# A helical minibinder against a bacterial SpoIIAA-like protein

One tryptophan on a helix of the target, a bacterial SpoIIAA-like protein, meets both helices of a 74-residue minibinder. Around it lies a largely hydrophobic surface, rich in aromatic rings, with an aspartate at one edge. All structures and binding outcomes here are computed predictions, not measurements.

Target sequence: MIEFMKESSAGIVGLHVTGMLHESDYAEFLPKLEELFREHGTLRVLFYADSDFRGWDMSAAWQDASLGFRHAADFERLALVGAPDWVVWCVRLSAFLFKGEVRVFSAEELQDAWHWLRG

Starting binder sequence: DEDEELEELALRLYFIGQFAIFLIYQAAAEAPDDDEEAREALADSEAEPVVEKFQEKIRRLLRRLRRRRRRRRQ

Structure prediction before any mutation:
């Protein structure tokens, strides 16, 4: 499941991810995120991986990769909070495409991540 | 057209690279070694060259695409 966090405002977007992500999660989520990119140009994004987050199925992973390619220049800041190490390495694979900044936070550092995105 | 094919190929390489990283960490999690620190260090050491190789391949394709787009504007 992907849910917009209530701490989100304007171009600062929190995403709480739980369990296994499927294509249906992206079908619901992507139109909303694309509208935010269109409205603000660039976004500061917090990716909050819940303790029960297990990753992406194959079709969801393709949708996520496609999103990253379409908007690589449009992520001003990306905070990875509580992400598994393999997810961190996947983000490092795309790091050379990013014009913005990526930071990794532990699950206990969620508020530090919000402060960084808002600063 | 050929520009769209190069873009699609770069996206496929990015996706395959992510899947390779996932498989490395999945294998480490399933290993019989009870030394978690050693398993993580091995997974990191295996992931790093995978990332470097796929980054190089993707970067090469994207440079080729940029050169083609410049020529088409002339």
């Amino acid at each position: 499941m992907i849910e917009f966090m209530k701490e989100s405002s304007a171009g600062i977007v929190g995403l709480h991810v739980t369990g296994m992500l499927h294509e249906s999660d992206y079908a619901e989520f992507l139109p909303k995120l694309e509208e935010l990119f269109r409205e603000h140009g660039t976004l500061r994004v917090l990716f909050y991986a819940d303790s029960d987050f297990r990753g992406w199925d194959m079709s969801a992973a393709w949708q996520d990769a496609s999103l990253g390619f379409r908007h690589a220049a449009d992520f001003e800041r990306l905070a990875l909070v509580g992400a598994p190490d393999w997810v961190v390495w996947c983000v490092r694979l795309s790091a050379f495409l990013f014009k913005g900044e990526v930071r990794v936070f532990s699950a206990e550092e969620l508020q530090d991540a919000w402060h960084w995105l808002r600063g | 057209d050929e520009d769209e094919e190069l873009e699609e190929l770069a996206l496929r390489l990015y996706f395959i690279g992510q899947f390779a990283i996932f498989l490395i960490y999945q294998a480490a999690a399933e290993a019989p070694d009870d030394d978690e620190e050693a398993r993580e260090a091995l997974a990191d050491s295996e992931a790093e060259p995978v990332v470097e190789k796929f980054q190089e391949k993707i970067r090469r394709l994207l440079r080729r695409l940029r050169r083609r787009r410049r020529r088409r504007r002339q």

That tryptophan is Trp89. The binder's first helix runs from the target's Phe69 and Trp62 toward Trp86, while its second passes the target's Asp85, Trp89, Leu93 and Phe96. Mutations are always in the binder, and each candidate is built from and compared with the template, the best design so far.

## The aromatic face

Do Arg12 to Tyr, Phe15 to Trp, Glu48 to Asp and Gln55 to Glu together raise, lower or preserve predicted binding?

They lower it sharply, leaving no reliable model of the complex. In the template, Arg12 and Phe15 rest against the target's Trp62, Glu48 lies on its Trp89, and Gln55 hydrogen-bonds to its backbone at Arg92 and Leu93. Glutamate cannot donate such bonds, and tryptophan may crowd position 15, but neither effect is isolated.

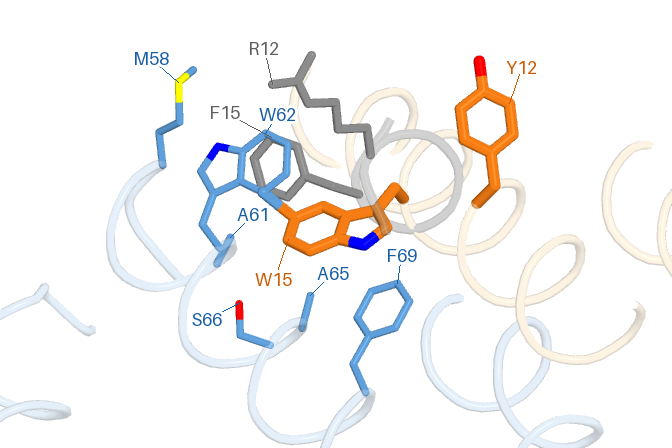
Phe15 to Trp and Arg12 to Tyr near the target's Met58 and Trp62, with old side chains gray, new ones orange and target residues blue. These views use one predicted model apiece and draw its polar contacts as dashes; only those that persist from model to model count as bonds in the text.

With Phe22 to Leu and Ile58 to Met, in which direction does predicted binding move?

Steeply downward, and the binder can no longer be placed with confidence. In the template, Phe22 touches the target's Trp86 and Ile58 its Phe96. Both replacements are hydrophobic, which suggests that oiliness alone is not enough at one or both positions.

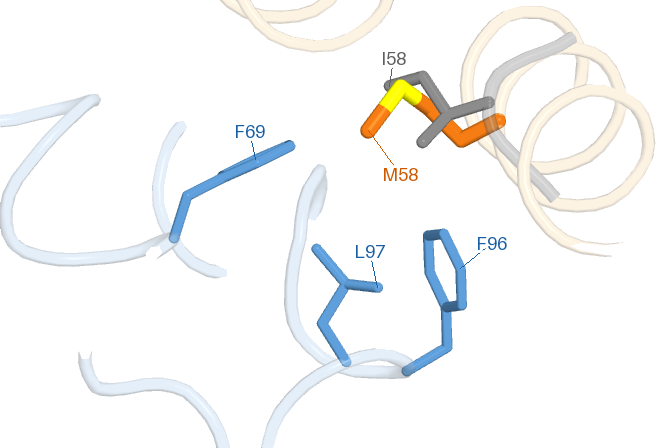
Ile58 to Met beside the target's Phe69, Phe96 and Leu97.

Is the candidate with Tyr25 to His and Asp44 to Gln predicted to be a poorer binder than the template?

No, a roughly equivalent one, and the template stays. His25 keeps the tyrosine's contacts with the target's Asp85, Trp86 and Trp89, but both mutated positions lose their hydrogen bonds to Trp89, and binder Ile21 loses touch with Trp86. Removing the negative charge of Asp44 from beside Asp85 may offset those losses.

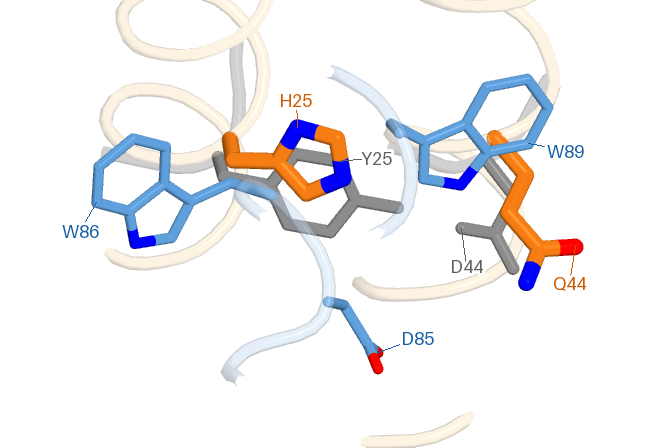
Tyr25 to His and Asp44 to Gln beside the target's Asp85, Trp86 and Trp89.

Do Phe15 to Asn and Phe19 to Tyr impair modelled binding?

Yes, severely, and no dependable arrangement emerges. The template's Phe15 sits among the target's Met58, Ala61 and Trp62, with Phe19 also against Met58. A small, polar asparagine probably covers this patch poorly, though the added hydroxyl at position 19 could contribute.

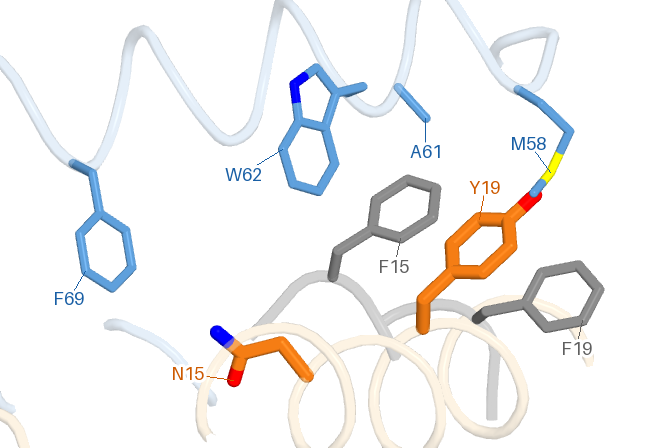
Phe15 to Asn and Phe19 to Tyr, laid onto the template's pose near the target's Met58, Ala61 and Trp62.

What do Tyr14 to Phe, Phe15 to Leu, Glu48 to Asp and Gln55 to Ser do to expected affinity?

They reduce it greatly, and the binder's position becomes uncertain. Each trims an interface side chain: Tyr14 faces the target's Phe69 and Ser94, Phe15 its Trp62, Glu48 its Trp89, and Gln55 its Leu93 and Phe96. Lost reach at any of them could be responsible.

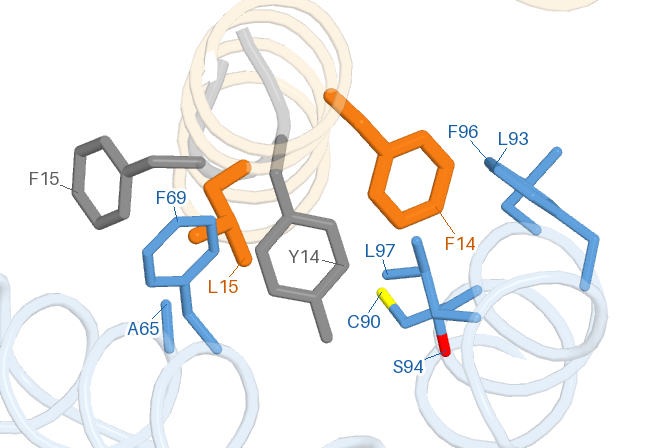
Tyr14 to Phe and Phe15 to Leu, with the target's Ala65, Phe69, Leu93 and Ser94.

## Around the target's Asp85 and Ser94

Is Glu40 to Arg a predicted upgrade?

Yes, an upgrade, and it enters the template. Glu40 holds a negative charge close to the target's Asp85, whereas Arg40 lies against that aspartate and forms a salt bridge. Turning repulsion into attraction is the likely reason for the gain.

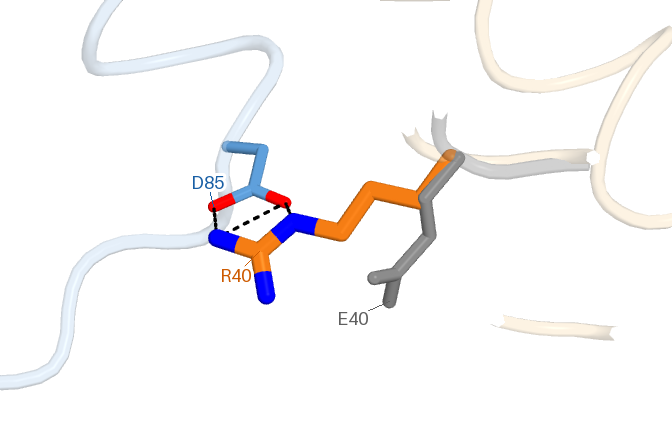
Glu40 to Arg beside the target's Asp85.

Does Tyr14 to His raise, lower or preserve computed binding?

It raises it, and His14 is carried forward. The smaller ring keeps the hydrogen bond that Tyr14 makes to the target's Ser94 in the current template, stays against Ala65, and trades Leu93 for Phe69. Binder Gln18 gains hydrogen bonds to the target's Ser94 and Cys90 backbone, and binder Phe15 reaches Ala65, so histidine may let its neighbours settle more closely.

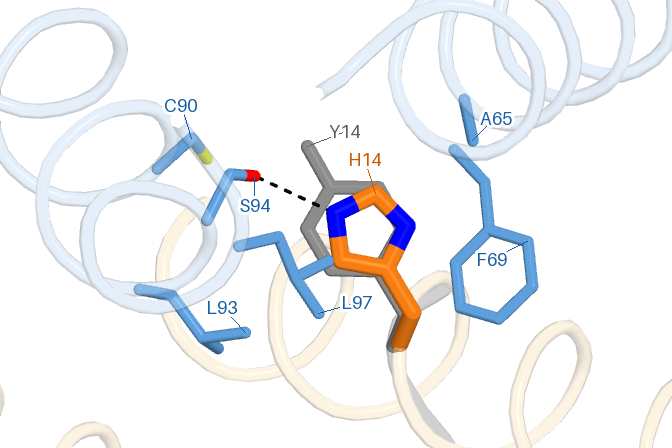
Tyr14 to His among the target's Ala65, Phe69, Cys90, Leu93 and Ser94.

Which way does predicted binding go with Ala10 to Gln and His14 to Gln?

Far downward, with no convincing complex. In the template both residues touch the target's Phe69, and His14 also bonds to its Ser94. Glutamine may be too bulky in place of alanine or too flexible in place of a ring.

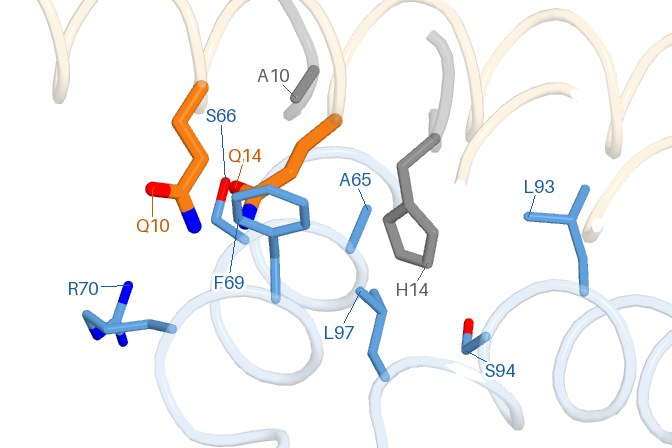
Ala10 to Gln and His14 to Gln, laid onto the template's pose near the target's Ala65, Phe69 and Ser94.

## Along the target's tryptophans

Do Leu11 to Arg, Phe15 to Val, Asp44 to Trp and Val51 to Met make a poorer predicted binder?

Yes, a much poorer one, with no trustworthy placement. The template's Leu11 and Phe15 cover the target's Trp62, while Asp44 and Val51 flank its Trp89. Adding charge and removing a ring at the first patch, or adding bulk at the second, could each spoil the fit.

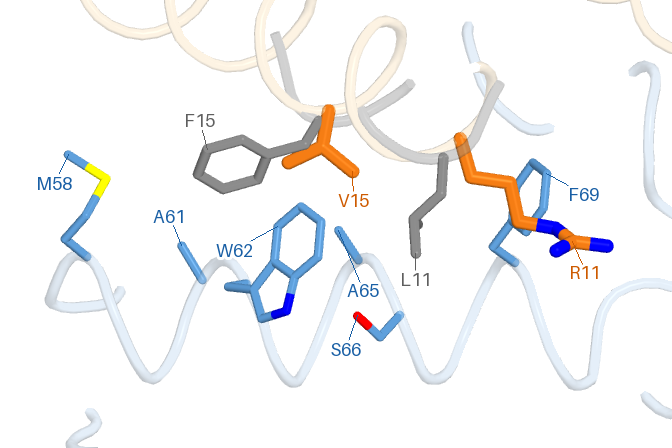
Phe15 to Val and Leu11 to Arg, laid onto the template's pose near the target's Trp62 and Phe69.

Does Glu48 to Asp alone impair modelled binding?

Yes, heavily, and the model no longer settles on a bound arrangement. Glu48 lies against the target's Trp89. Aspartate keeps the charge but is a methylene shorter, so the length of the side chain probably matters, as may aspartate's weaker preference for helices. This mutation might also account for the earlier losses in candidates containing it.

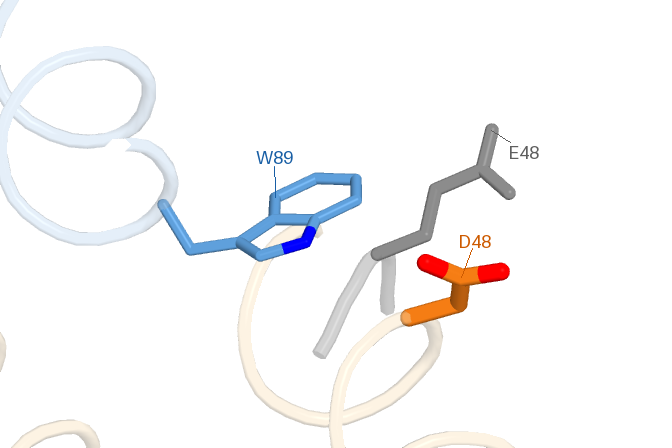
Glu48 to Asp beside the target's Trp89.

What happens to expected affinity with Glu7 to Gln, Phe15 to Arg, Phe22 to Arg and Arg59 to Gly?

It falls a long way, and the new contacts cannot be read reliably. In the template, Glu7 only grazes the target's Phe69, but Phe15, Phe22 and Arg59 lean on its Trp62, Trp86 and Phe96 respectively. A charge in the hydrophobic surroundings of position 15 is one plausible cause, and a helix-loosening glycine is another.

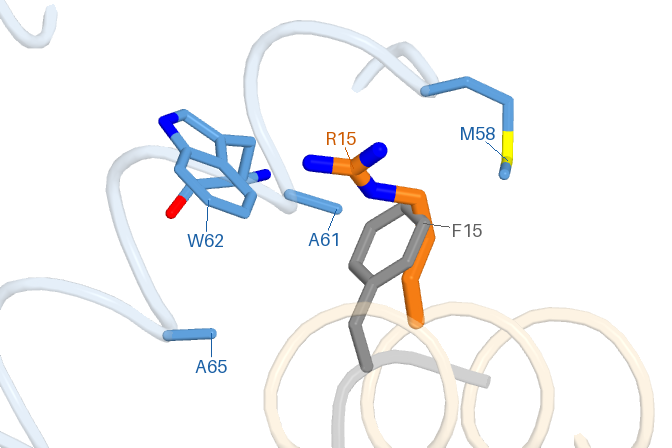
Phe15 to Arg among the target's Met58, Ala61, Trp62 and Ala65.

Is the combination of Glu7 to Val, Ile21 to Val, Glu48 to Asp and Gln55 to Arg a predicted upgrade?

No, a large downgrade, without a credible docking. Glu48 to Asp may be enough to explain it. The candidate also shortens Ile21, which nestles between the target's Trp86 and Leu93, and replaces the Gln55 amide that bonds to the target's backbone.

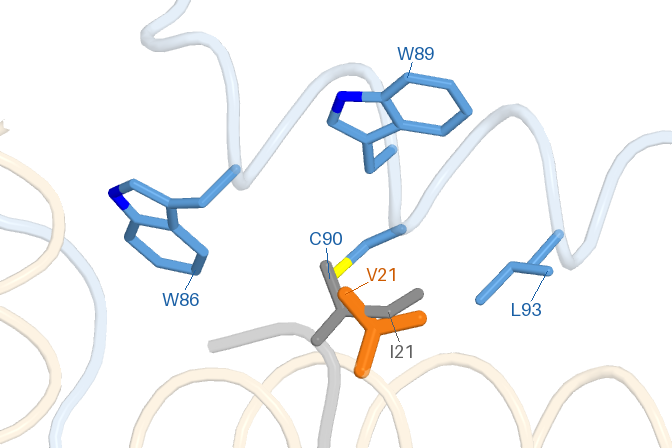
Ile21 to Val among the target's Trp86, Trp89, Cys90 and Leu93.

## Around the target's Cys90

Does Gln18 to Met strengthen, weaken or preserve predicted binding?

It weakens it greatly. Met18 still touches the target's Cys90 but loses glutamine's hydrogen bonds to that residue's backbone and to Ser94. Binder His14 also loses its bond to Ser94, and both it and Phe15 part from the target's Ala65. The polar amide seems to help seat this stretch of helix.

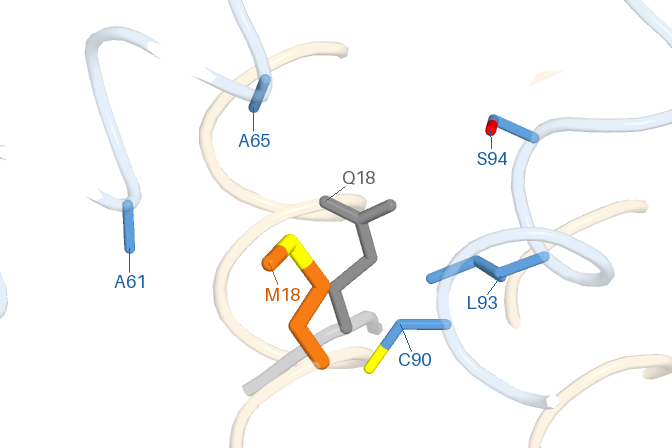
Gln18 to Met near the target's Ala65, Cys90 and Ser94.

In which direction does Ile21 to Ala shift computed binding?

Sharply downward. Ile21 fills the space among the target's Trp86, Trp89, Cys90 and Leu93, whereas alanine only brushes Trp89. Binder His14 gains contact with Leu93, and Asp44 no longer sits close to the target's Asp85, but neither change appears to make up for a hole in the hydrophobic centre.

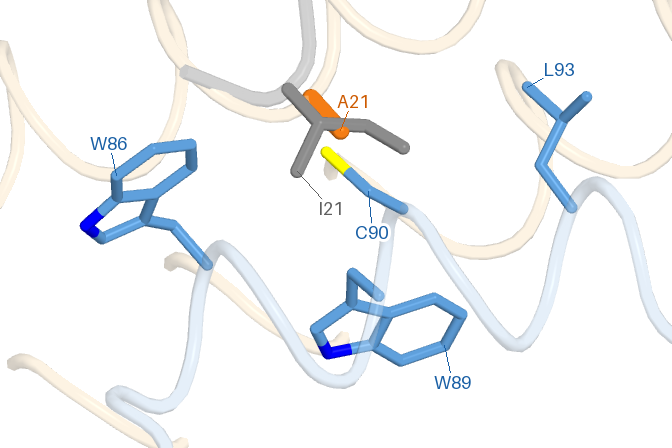
Ile21 to Ala among the target's Trp86, Trp89, Cys90 and Leu93.

## The flanks of the interface

Is the candidate with Leu11 to Ala and Tyr25 to Lys expected to bind more poorly?

Yes, far more poorly, and its bound position is unresolved. The template's Leu11 meets the target's Trp62 and Phe69, while Tyr25 spans its Asp85, Trp86 and Trp89. Both mutations probably give up useful packing, whatever attraction lysine might have for Asp85.

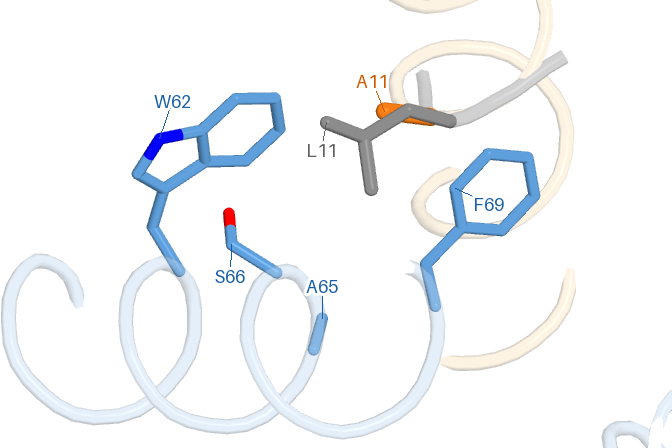
Leu11 to Ala, laid onto the template's pose near the target's Trp62 and Phe69.

Do Phe22 to Val, Glu48 to Asp, Val51 to Ala and Arg59 to Met impair predicted binding?

Yes, badly, and no clear binding mode remains. Shrinking Phe22 and Val51 presumably withdraws surface from the target's Trp86, Trp89 and Leu93, while Met59 replaces a partner of its Phe96. With Glu48 to Asp present, however, little can be concluded about the others.

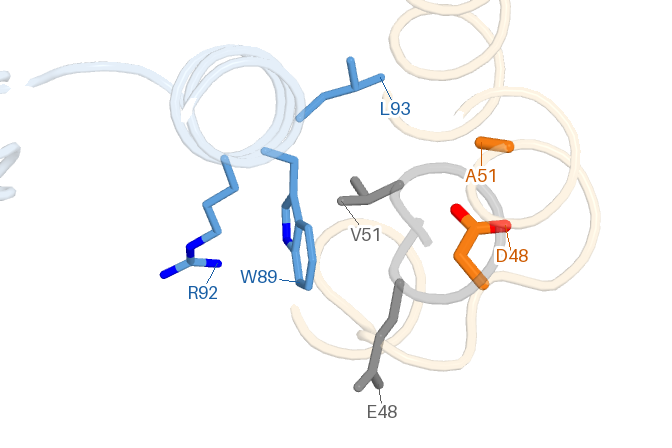
Val51 to Ala and Glu48 to Asp, laid onto the template's pose near the target's Trp89, Arg92 and Leu93.

What do Phe19 to Val and Phe22 to Arg do to modelled affinity?

They raise it, and both join the template. Arg22 keeps the contact with the target's Trp86, reaches its Met58 and hydrogen-bonds to its Trp56 backbone. Val19 scarcely meets Met58, binder Phe15 leaves it, and binder Gln18 loses its bond to the target's Cys90. Arginine's long stem and polar tip may outweigh these losses, although valine's share is unknown. Arg22 also appears in an earlier losing candidate, so a poor combination need not condemn each member.

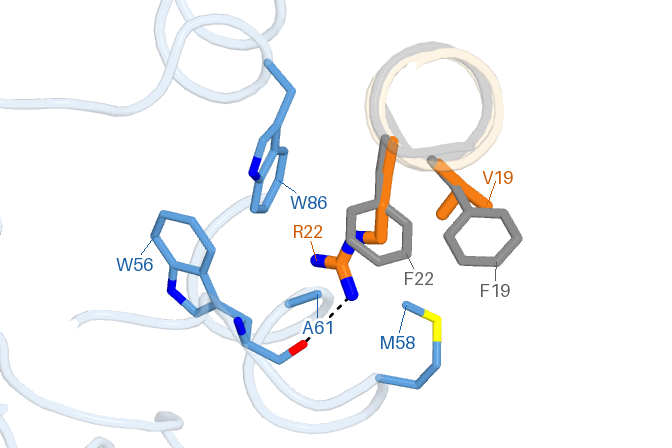
Phe22 to Arg and Phe19 to Val near the target's Trp56, Met58 and Trp86.

Do His14 to Leu, Tyr25 to Phe, Asp44 to Asn and Ser45 to Arg amount to a predicted upgrade?

Yes, and all are carried forward. Asn44 keeps a hydrogen bond to the target's Trp89 and replaces a like-charge encounter with its Asp85 by another hydrogen bond. Phe25 retains the ring's packing without the bond to Trp89, and Arg45 makes no lasting target contact. Leu14 lies against the target's Phe69, Leu93 and Ser94, but neither it nor binder Gln18 now bonds to Ser94. The target's Ala65 meets Leu11 instead of binder positions 14 and 15. Relief of repulsion is a plausible benefit, though no single mutation can take the credit.

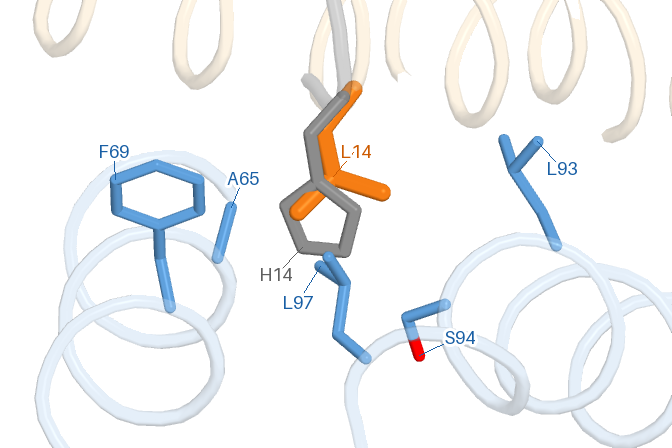
His14 to Leu among the target's Ala65, Phe69, Leu93 and Ser94.

Does Ala29 to Glu raise, lower or preserve expected binding?

It roughly preserves it, and the template is unchanged. Neither side chain at this first-helix position has a steady contact with the target, which probably explains why the added charge matters so little.

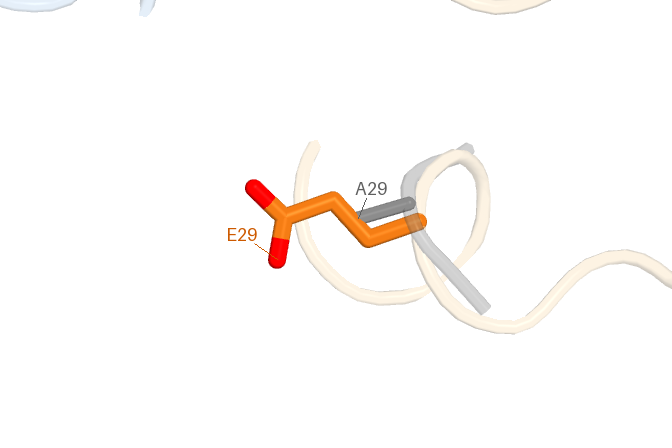
Ala29 to Glu, with no target residue close enough to be drawn.

## The interface as a whole

The best design carries Tyr14 to Leu, Phe19 to Val, Phe22 to Arg, Tyr25 to Phe, Glu40 to Arg, Asp44 to Asn and Ser45 to Arg. It is predicted to bind far better than the starting design, with a confidently modelled interface.

Final binder sequence: DEDEELEELALRLLFIGQVAIRLIFQAAAEAPDDDEEARRALANREAEPVVEKFQEKIRRLLRRLRRRRRRRRQ

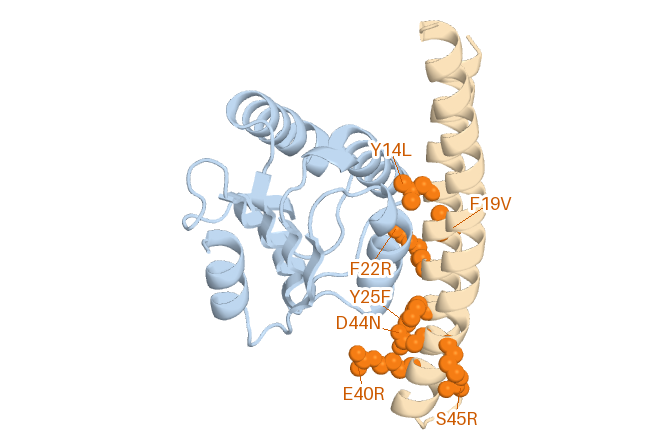
The final complex, with the target pale blue, the binder pale orange and side chains that differ from the start as orange spheres.

The predictions favor a well-filled hydrophobic centre with polar partners around it. Single mutations give the clearest guidance: a bulky hydrophobic Ile21 beside the target's Trp86 and Trp89, a full-length Glu48 against Trp89, a positive Arg40 opposite its Asp85, and Gln18 beside its Cys90. Gln18 loses its hydrogen bonds in the best design, so those bonds may not fully explain its value.

Evidence from combinations is less direct. It favors Leu11 and Phe15 over the target's Trp62, Arg22 reaching its Trp56 backbone, a ring at binder position 25, a neutral Asn44 near Asp85, and Gln55 bonding to the target's backbone, with Ile58 and Arg59 against its Phe96. Binder position 14 accepts histidine or, alongside other mutations, leucine, so a hydrogen bond there appears optional.

The predictions argue against negative charge near the target's Asp85, methionine at binder position 18, and shortening Ile21 to alanine or Glu48 to aspartate. Replacing the binder's Phe15 also looks risky: every candidate that does so fares far worse, though each carries other mutations too.